Side-chain substitutions in a nanobody against HypA

An aspartate sits where a loop of the bacterial hydrogenase nickel incorporation protein HypA runs into a strand rich in valine and leucine. This loop, the strand and a neighbouring helix form the site facing the nanobody studied here. All structures and effects on binding are predicted by computation, and none comes from experiment.

Target sequence: MHETALVKNLIHKLQRVCVEEKAERVVEVSVWLGALCHMSPDHFTEHFLQEASGTCAEHARLRIEASDDIDDPNAQDVLLQSLELETNDEALP

Starting nanobody: QLQLVESGGGLVQAGGSMRLSCAASRNILFFDMGWHRQAPGKQRELVAKIEGRRTDYADSVKGRFTISRDNTKNTVYLQMNSLKVEDTAVYYCAASNVINERWYWGQGTQVTVSS

Computed backbone of the complex, before any changes:
Amino acid sequence: MHETALVKNLIHKLQRVCVEEKAERVVEVSVWLGALCHMSPDHFTEHFLQEASGTCAEHARLRIEASDDIDDPNAQDVLLQSLELETNDEALP
Amino acid sequence: QLQLVESGGGLVQAGGSMRLSCAASRNILFFDMGWHRQAPGKQRELVAKIEGRRTDYADSVKGRFTISRDNTKNTVYLQMNSLKVEDTAVYYCAASNVINERWYWGQGTQVTVSS
């Protein structure tokens, strides 16, 4: 899977979460990069900025943990670890 | 690799209830989760899925089965009520990492509904 496709899938996931949680925007996204995912933190960041433009994730702070453990069961994966969302004050019950 | 382990299967009488559990070896908060089943001689079919807060069910189980998740325990459940003989199958937990478009499967747990 090309680097752009991975990031597009992440952005689609973030947009879905924003709709479900009635969030105005994503404040922070934490991702884990497996040692064999074929994407450096710099490349991931570049693509994220491009794909997030015009979405609820446009100004999100991106945090990346990159593994160098090629034996990790998830070494080929990119994993979403956590999100921080901003909601309207009135959206909270 | 993400490992999924099902439990809770067994023998139950028609009309009875059973709860299946699926324990994950890693944080599944952002995974799309589901239950599938395969009866003897049939193709594996989706039973229920949970994607964030959204749930969806096969028509054959709607109103009888409920999928839920406990993100603090990395566990997904399938509550099965009003069981029928045709619900007899091996039930599989499934997880999707939509970012990499990868699917992870458990080894399955047998559910047998006797009349």

Residues are numbered sequentially along each chain, not by an antibody scheme. Every substitution is in the nanobody, and each mutant is compared with the parent, the best design so far.

Tyrosine in place of Phe31, in CDR1, leaves the rank about the same. Either ring only grazes target Leu79, and tyrosine also brushes target Lys13. Elsewhere, new backbone hydrogen bonds accompany a lost salt bridge, with no net benefit.

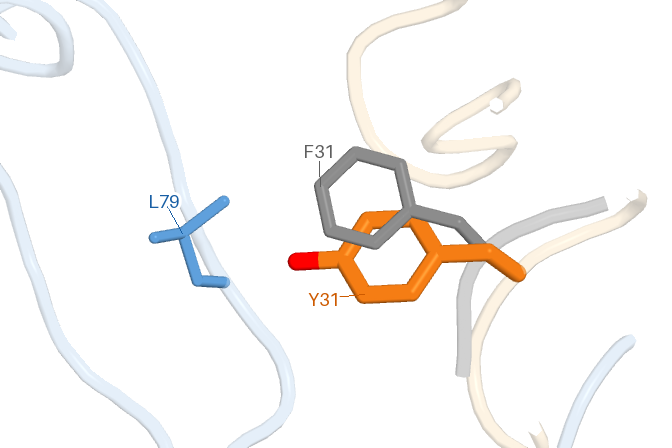
Tyrosine (orange) in place of Phe31 (gray), with target Leu79 (blue). In every panel, a dashed line is a polar contact in that particular model; the description keeps to bonds found in a majority of the models.

With leucine in place of Arg102, in CDR3, the mutant ranks lower. Arginine hydrogen-bonds to target Gln76 and forms a salt bridge with target Asp77, the loop aspartate. Leucine merely rests against both, apparently a poor exchange on this polar surface.

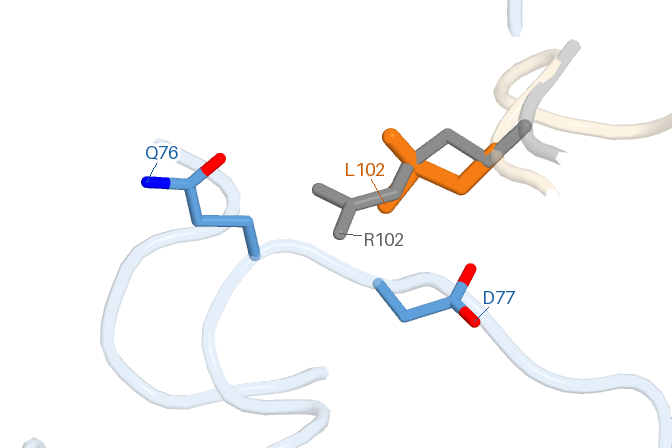
Leucine in place of Arg102, with target Gln76 and Asp77.

Isoleucine in place of Arg54, in CDR2, ranks about level with the parent. Arginine lies against target Arg16 despite their like charges, whereas isoleucine just reaches target Glu20. Relief from repulsion may offset the lost packing.

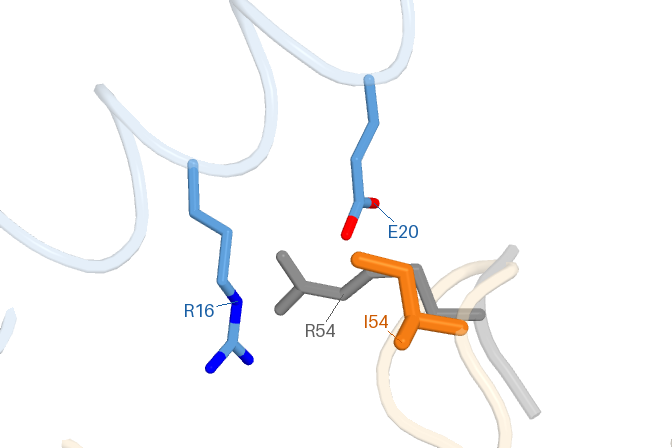
Isoleucine in place of Arg54, with target Arg16 and Glu20.

Valine in place of Ile99, in CDR3, ranks lower. Isoleucine nestles between the target's helix (Leu6, Leu10) and strand (Val78, Leu80), while its backbone hydrogen-bonds to target Asn9. The mutant cannot be placed reliably, but valine, one carbon smaller, may underfill this hydrophobic patch.

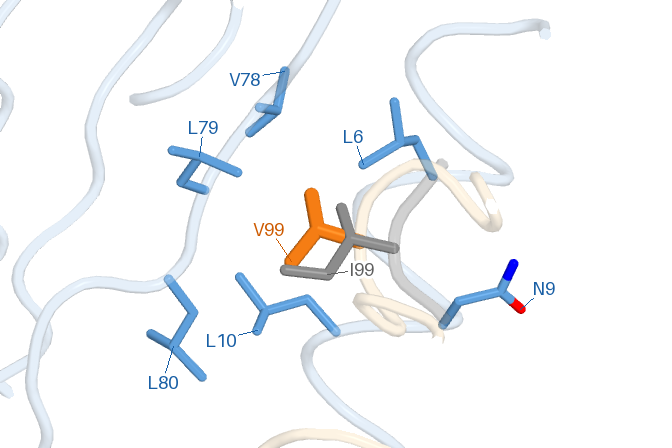
Valine in place of Ile99, with target Leu6, Leu10, Val78 and Leu80.

Glutamine in place of Asn97, in CDR3, also lowers the rank. Asparagine hydrogen-bonds to the backbone of target Val78. The longer side chain may carry its amide out of register, although the mutant's binding geometry is too uncertain to tell.

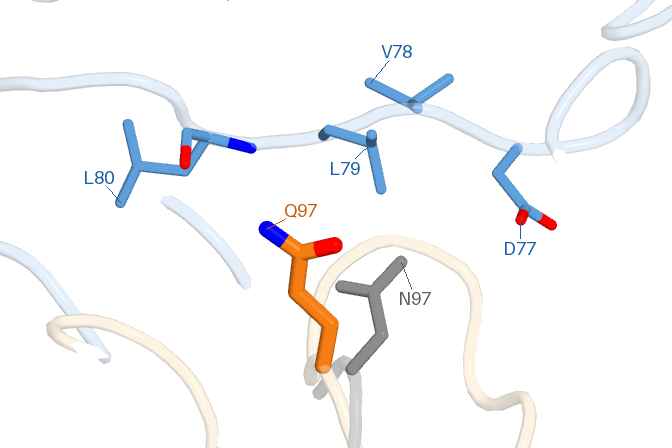
Glutamine in place of Asn97, with target Asp77 to Leu80.

Lysine in place of Arg53, in CDR2, makes little difference. It keeps the salt bridge to target Glu21 but loses the backbone hydrogen bond to target Glu20, which seems dispensable.

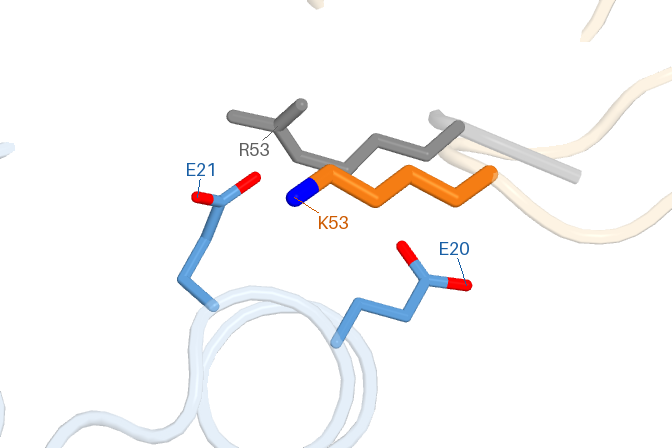
Lysine in place of Arg53, with target Glu20 and Glu21.

The mutant with threonine in place of Phe30, in CDR1, ranks lower. Phenylalanine lies along the target strand from Leu80 to Leu83, and its backbone hydrogen-bonds to target Lys13. Threonine retains only the Leu80 contact, suggesting that this stretch needs a broad nonpolar side chain to cover it.

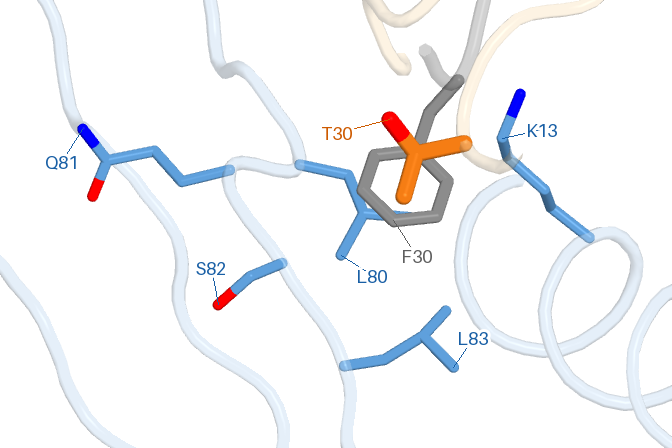
Threonine in place of Phe30, with target Lys13 and Leu80 to Leu83.

Tryptophan in place of Ile99 ranks far lower. Isoleucine's fit between helix and strand gives way to a complex with no dependable arrangement. The indole ring is probably too bulky for that space.

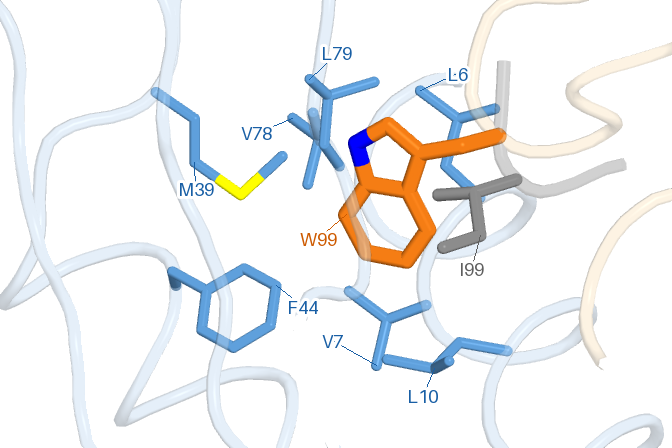
Tryptophan in place of Ile99, with target residues including Leu6, Leu10, Met39, Phe44 and Val78.

Lysine in place of Tyr104, in CDR3, ranks below the parent. Tyrosine hydrogen-bonds to target Asp77. Lysine might be expected to pair with that acid, yet the mutant has no well-defined placement, so opposite charge alone appears insufficient.

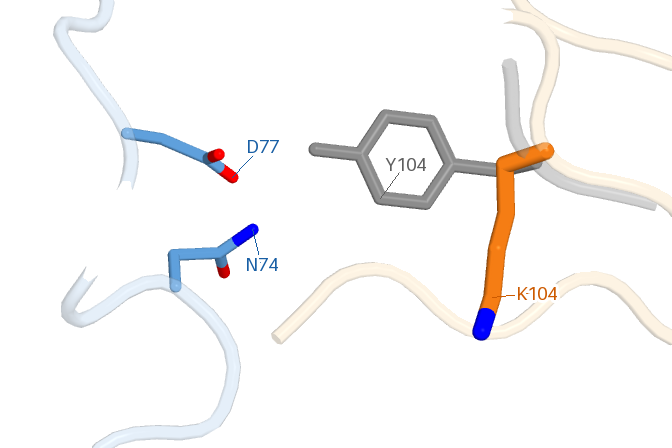
Lysine in place of Tyr104, laid onto the parent's pose, with target Asn74 and Asp77.

The rank holds about steady with histidine in place of Arg53. Histidine lies against target Glu20 and replaces the salt bridge to target Glu21 with a hydrogen bond, so a full positive charge seems unnecessary. Some CDR3 contacts lapse, including that of nanobody Ile99 with target Leu80, at no evident cost.

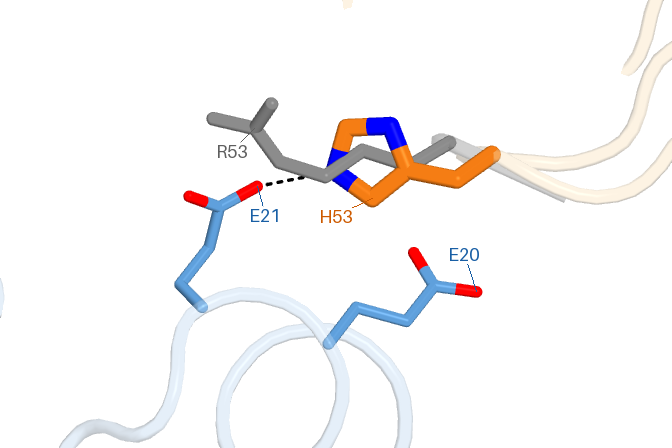
Histidine in place of Arg53, with target Glu20 and Glu21.

Leucine in place of Ile99 ranks lower. It still meets target Leu6, Leu10 and Val78, but loses Leu80 and the backbone hydrogen bond to Asn9. Nanobody Arg102 also loses its bond to target Gln76. Since leucine and isoleucine are isomers, the patch appears to select for shape as well as size.

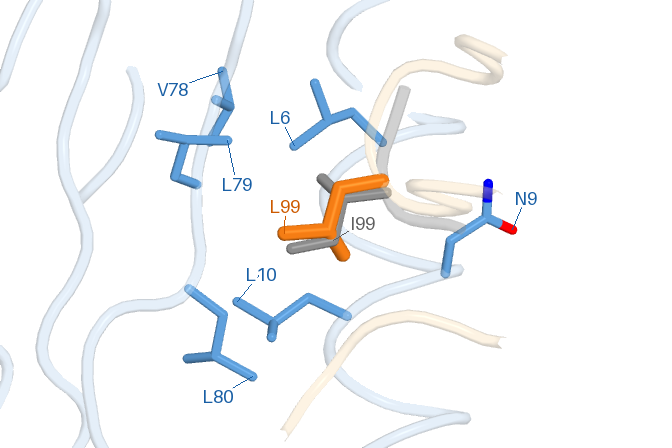
Leucine in place of Ile99, with target Leu6, Asn9, Leu10 and Val78 to Leu80.

Methionine in place of Phe31 ranks much like the parent. The flexible chain skims target Leu79 as lightly as the ring does, consistent with a tolerant position at the rim.

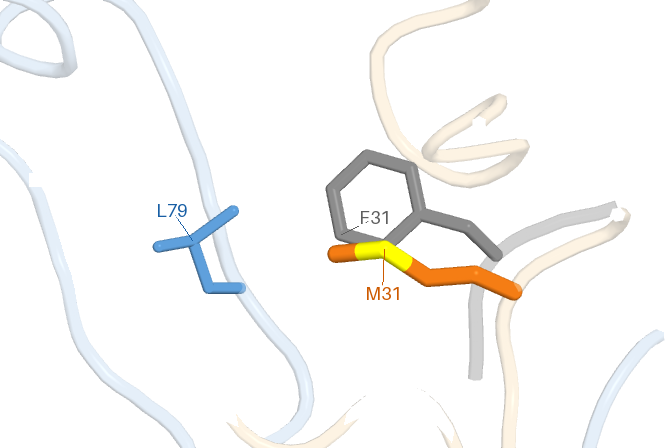
Methionine in place of Phe31, with target Leu79.

Serine in place of Asn100, in CDR3, ranks higher, and this mutant becomes the parent. Asparagine leans on target Asp77 and hydrogen-bonds to the backbone of target Val78, whereas serine hydrogen-bonds to Asp77 itself. Nanobody Asn97 gains a bond to the same aspartate, while nanobody Arg102 loses its salt bridge there. A small hydroxyl side chain may let donors gather more favorably around the carboxylate.

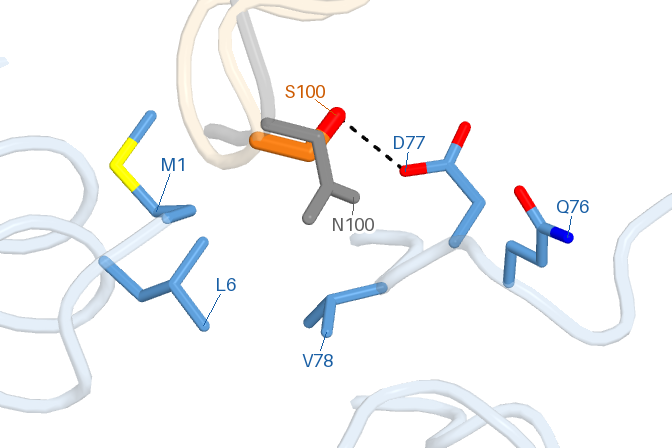
Serine in place of Asn100, with target Met1, Leu6 and Gln76 to Val78.

With valine in place of Met33, in CDR1, the mutant ranks higher, and the substitution is carried forward. Neither residue contacts the target consistently. However, nanobody Arg26 now meets target Leu79, and nanobody Arg53 gains packing and a backbone hydrogen bond with target Glu20. The effect is presumably indirect, through the seating of the loops.

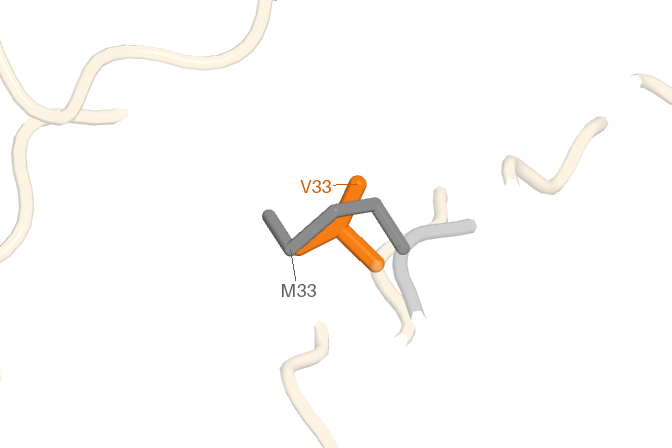
Valine in place of Met33, with no target residue near enough to show.

Alanine in place of Val33 leaves the rank essentially unchanged, so valine stays. Alanine likewise makes no lasting contact, and nanobody Arg26 slips off target Leu79. That contact is thus unlikely to explain valine's advantage, which may come from being smaller than methionine.

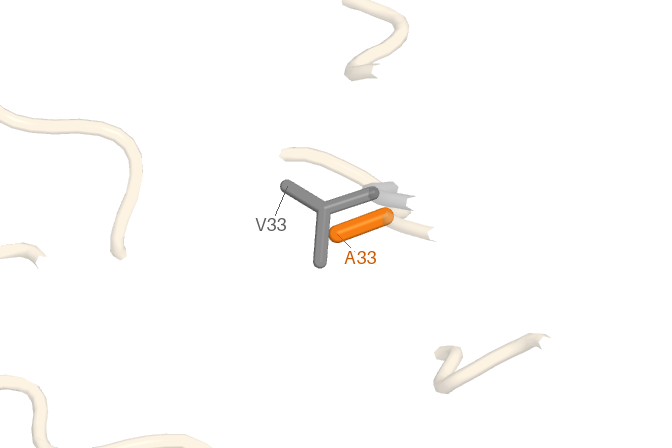
Alanine in place of Val33, with no target residue near enough to show.

Phenylalanine in place of Ser96, in CDR3, ranks higher and gives the new parent. Neither side chain engages the target steadily, so the contacts do not explain the gain. The ring might help support the loop.

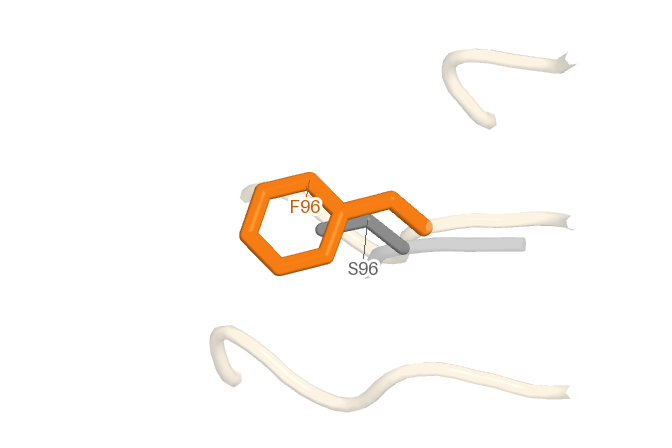
Phenylalanine in place of Ser96, with no target residue near enough to show.

Aspartate in place of Asn97 ranks lower. In this parent, asparagine hydrogen-bonds to target Asp77 and the Val78 backbone, whereas aspartate only grazes target Val78 and Leu79. The carboxylate cannot donate hydrogen bonds and is probably repelled by Asp77. Nanobody Phe30 and Ser100 gain contacts, but others are lost, including a salt bridge from nanobody Arg26 to target Asp72.

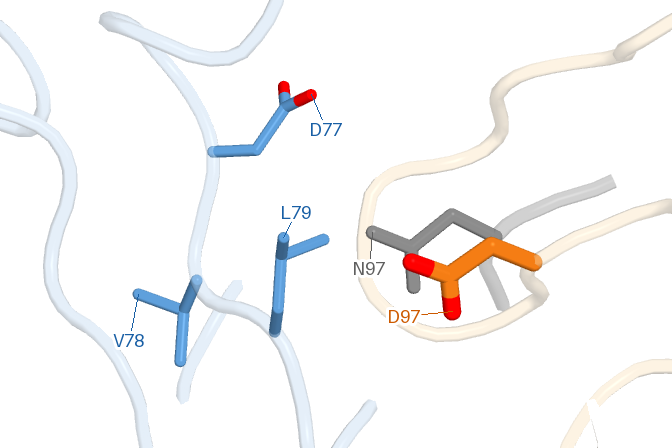
Aspartate in place of Asn97, with target Asp77, Val78 and Leu79.

Serine in place of Asn97 likewise ranks below the parent. The bonds to target Asp77 and Val78 vanish, and serine makes no stable contact, perhaps because it is too short. Among other shifts, nanobody Arg102 regains its salt bridge to target Asp77, while nanobody Ile99 loses touch with target Leu80.

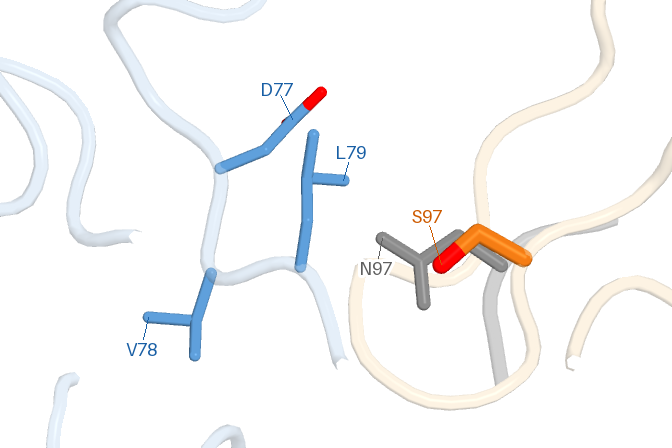
Serine in place of Asn97, with target Asp77, Val78 and Leu79.

The best design combines valine in place of Met33, phenylalanine in place of Ser96 and serine in place of Asn100. It ranks far higher than the starting nanobody, and its interface is predicted with confidence.

Final nanobody: QLQLVESGGGLVQAGGSMRLSCAASRNILFFDVGWHRQAPGKQRELVAKIEGRRTDYADSVKGRFTISRDNTKNTVYLQMNSLKVEDTAVYYCAAFNVISERWYWGQGTQVTVSS

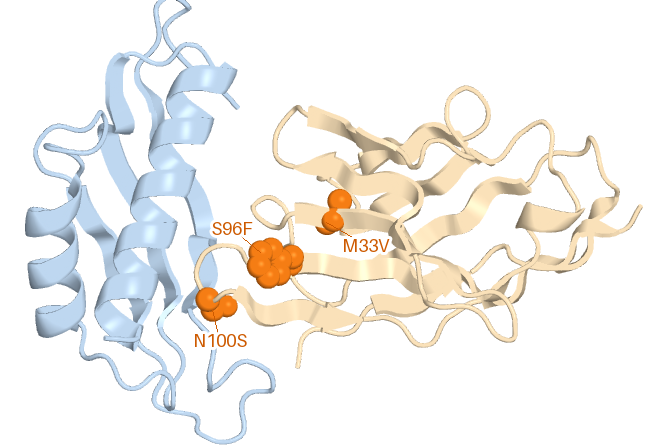
The final complex, with HypA pale blue, the nanobody pale orange and side chains that differ from the start as orange spheres.

Against HypA, the predictions favor closely fitted hydrophobic contacts beside a cluster of hydrogen-bond donors. Nanobody position 99 is best served by isoleucine between the target's helix and strand, and position 30 by a broad ring along the strand. Around target Asp77, the favored nanobody residues are Asn97, which also bonds to the strand's backbone, Ser100, Arg102 and Tyr104. Away from direct contact, valine or alanine at 33 and phenylalanine at 96 are preferred, while positions 31, 53 and 54 tolerate the alternatives tried. The predictions argue against changing the size or branching of Ile99, trading Phe30 for a small polar residue, lengthening, shortening or charging Asn97, and placing leucine at 102 or lysine at 104.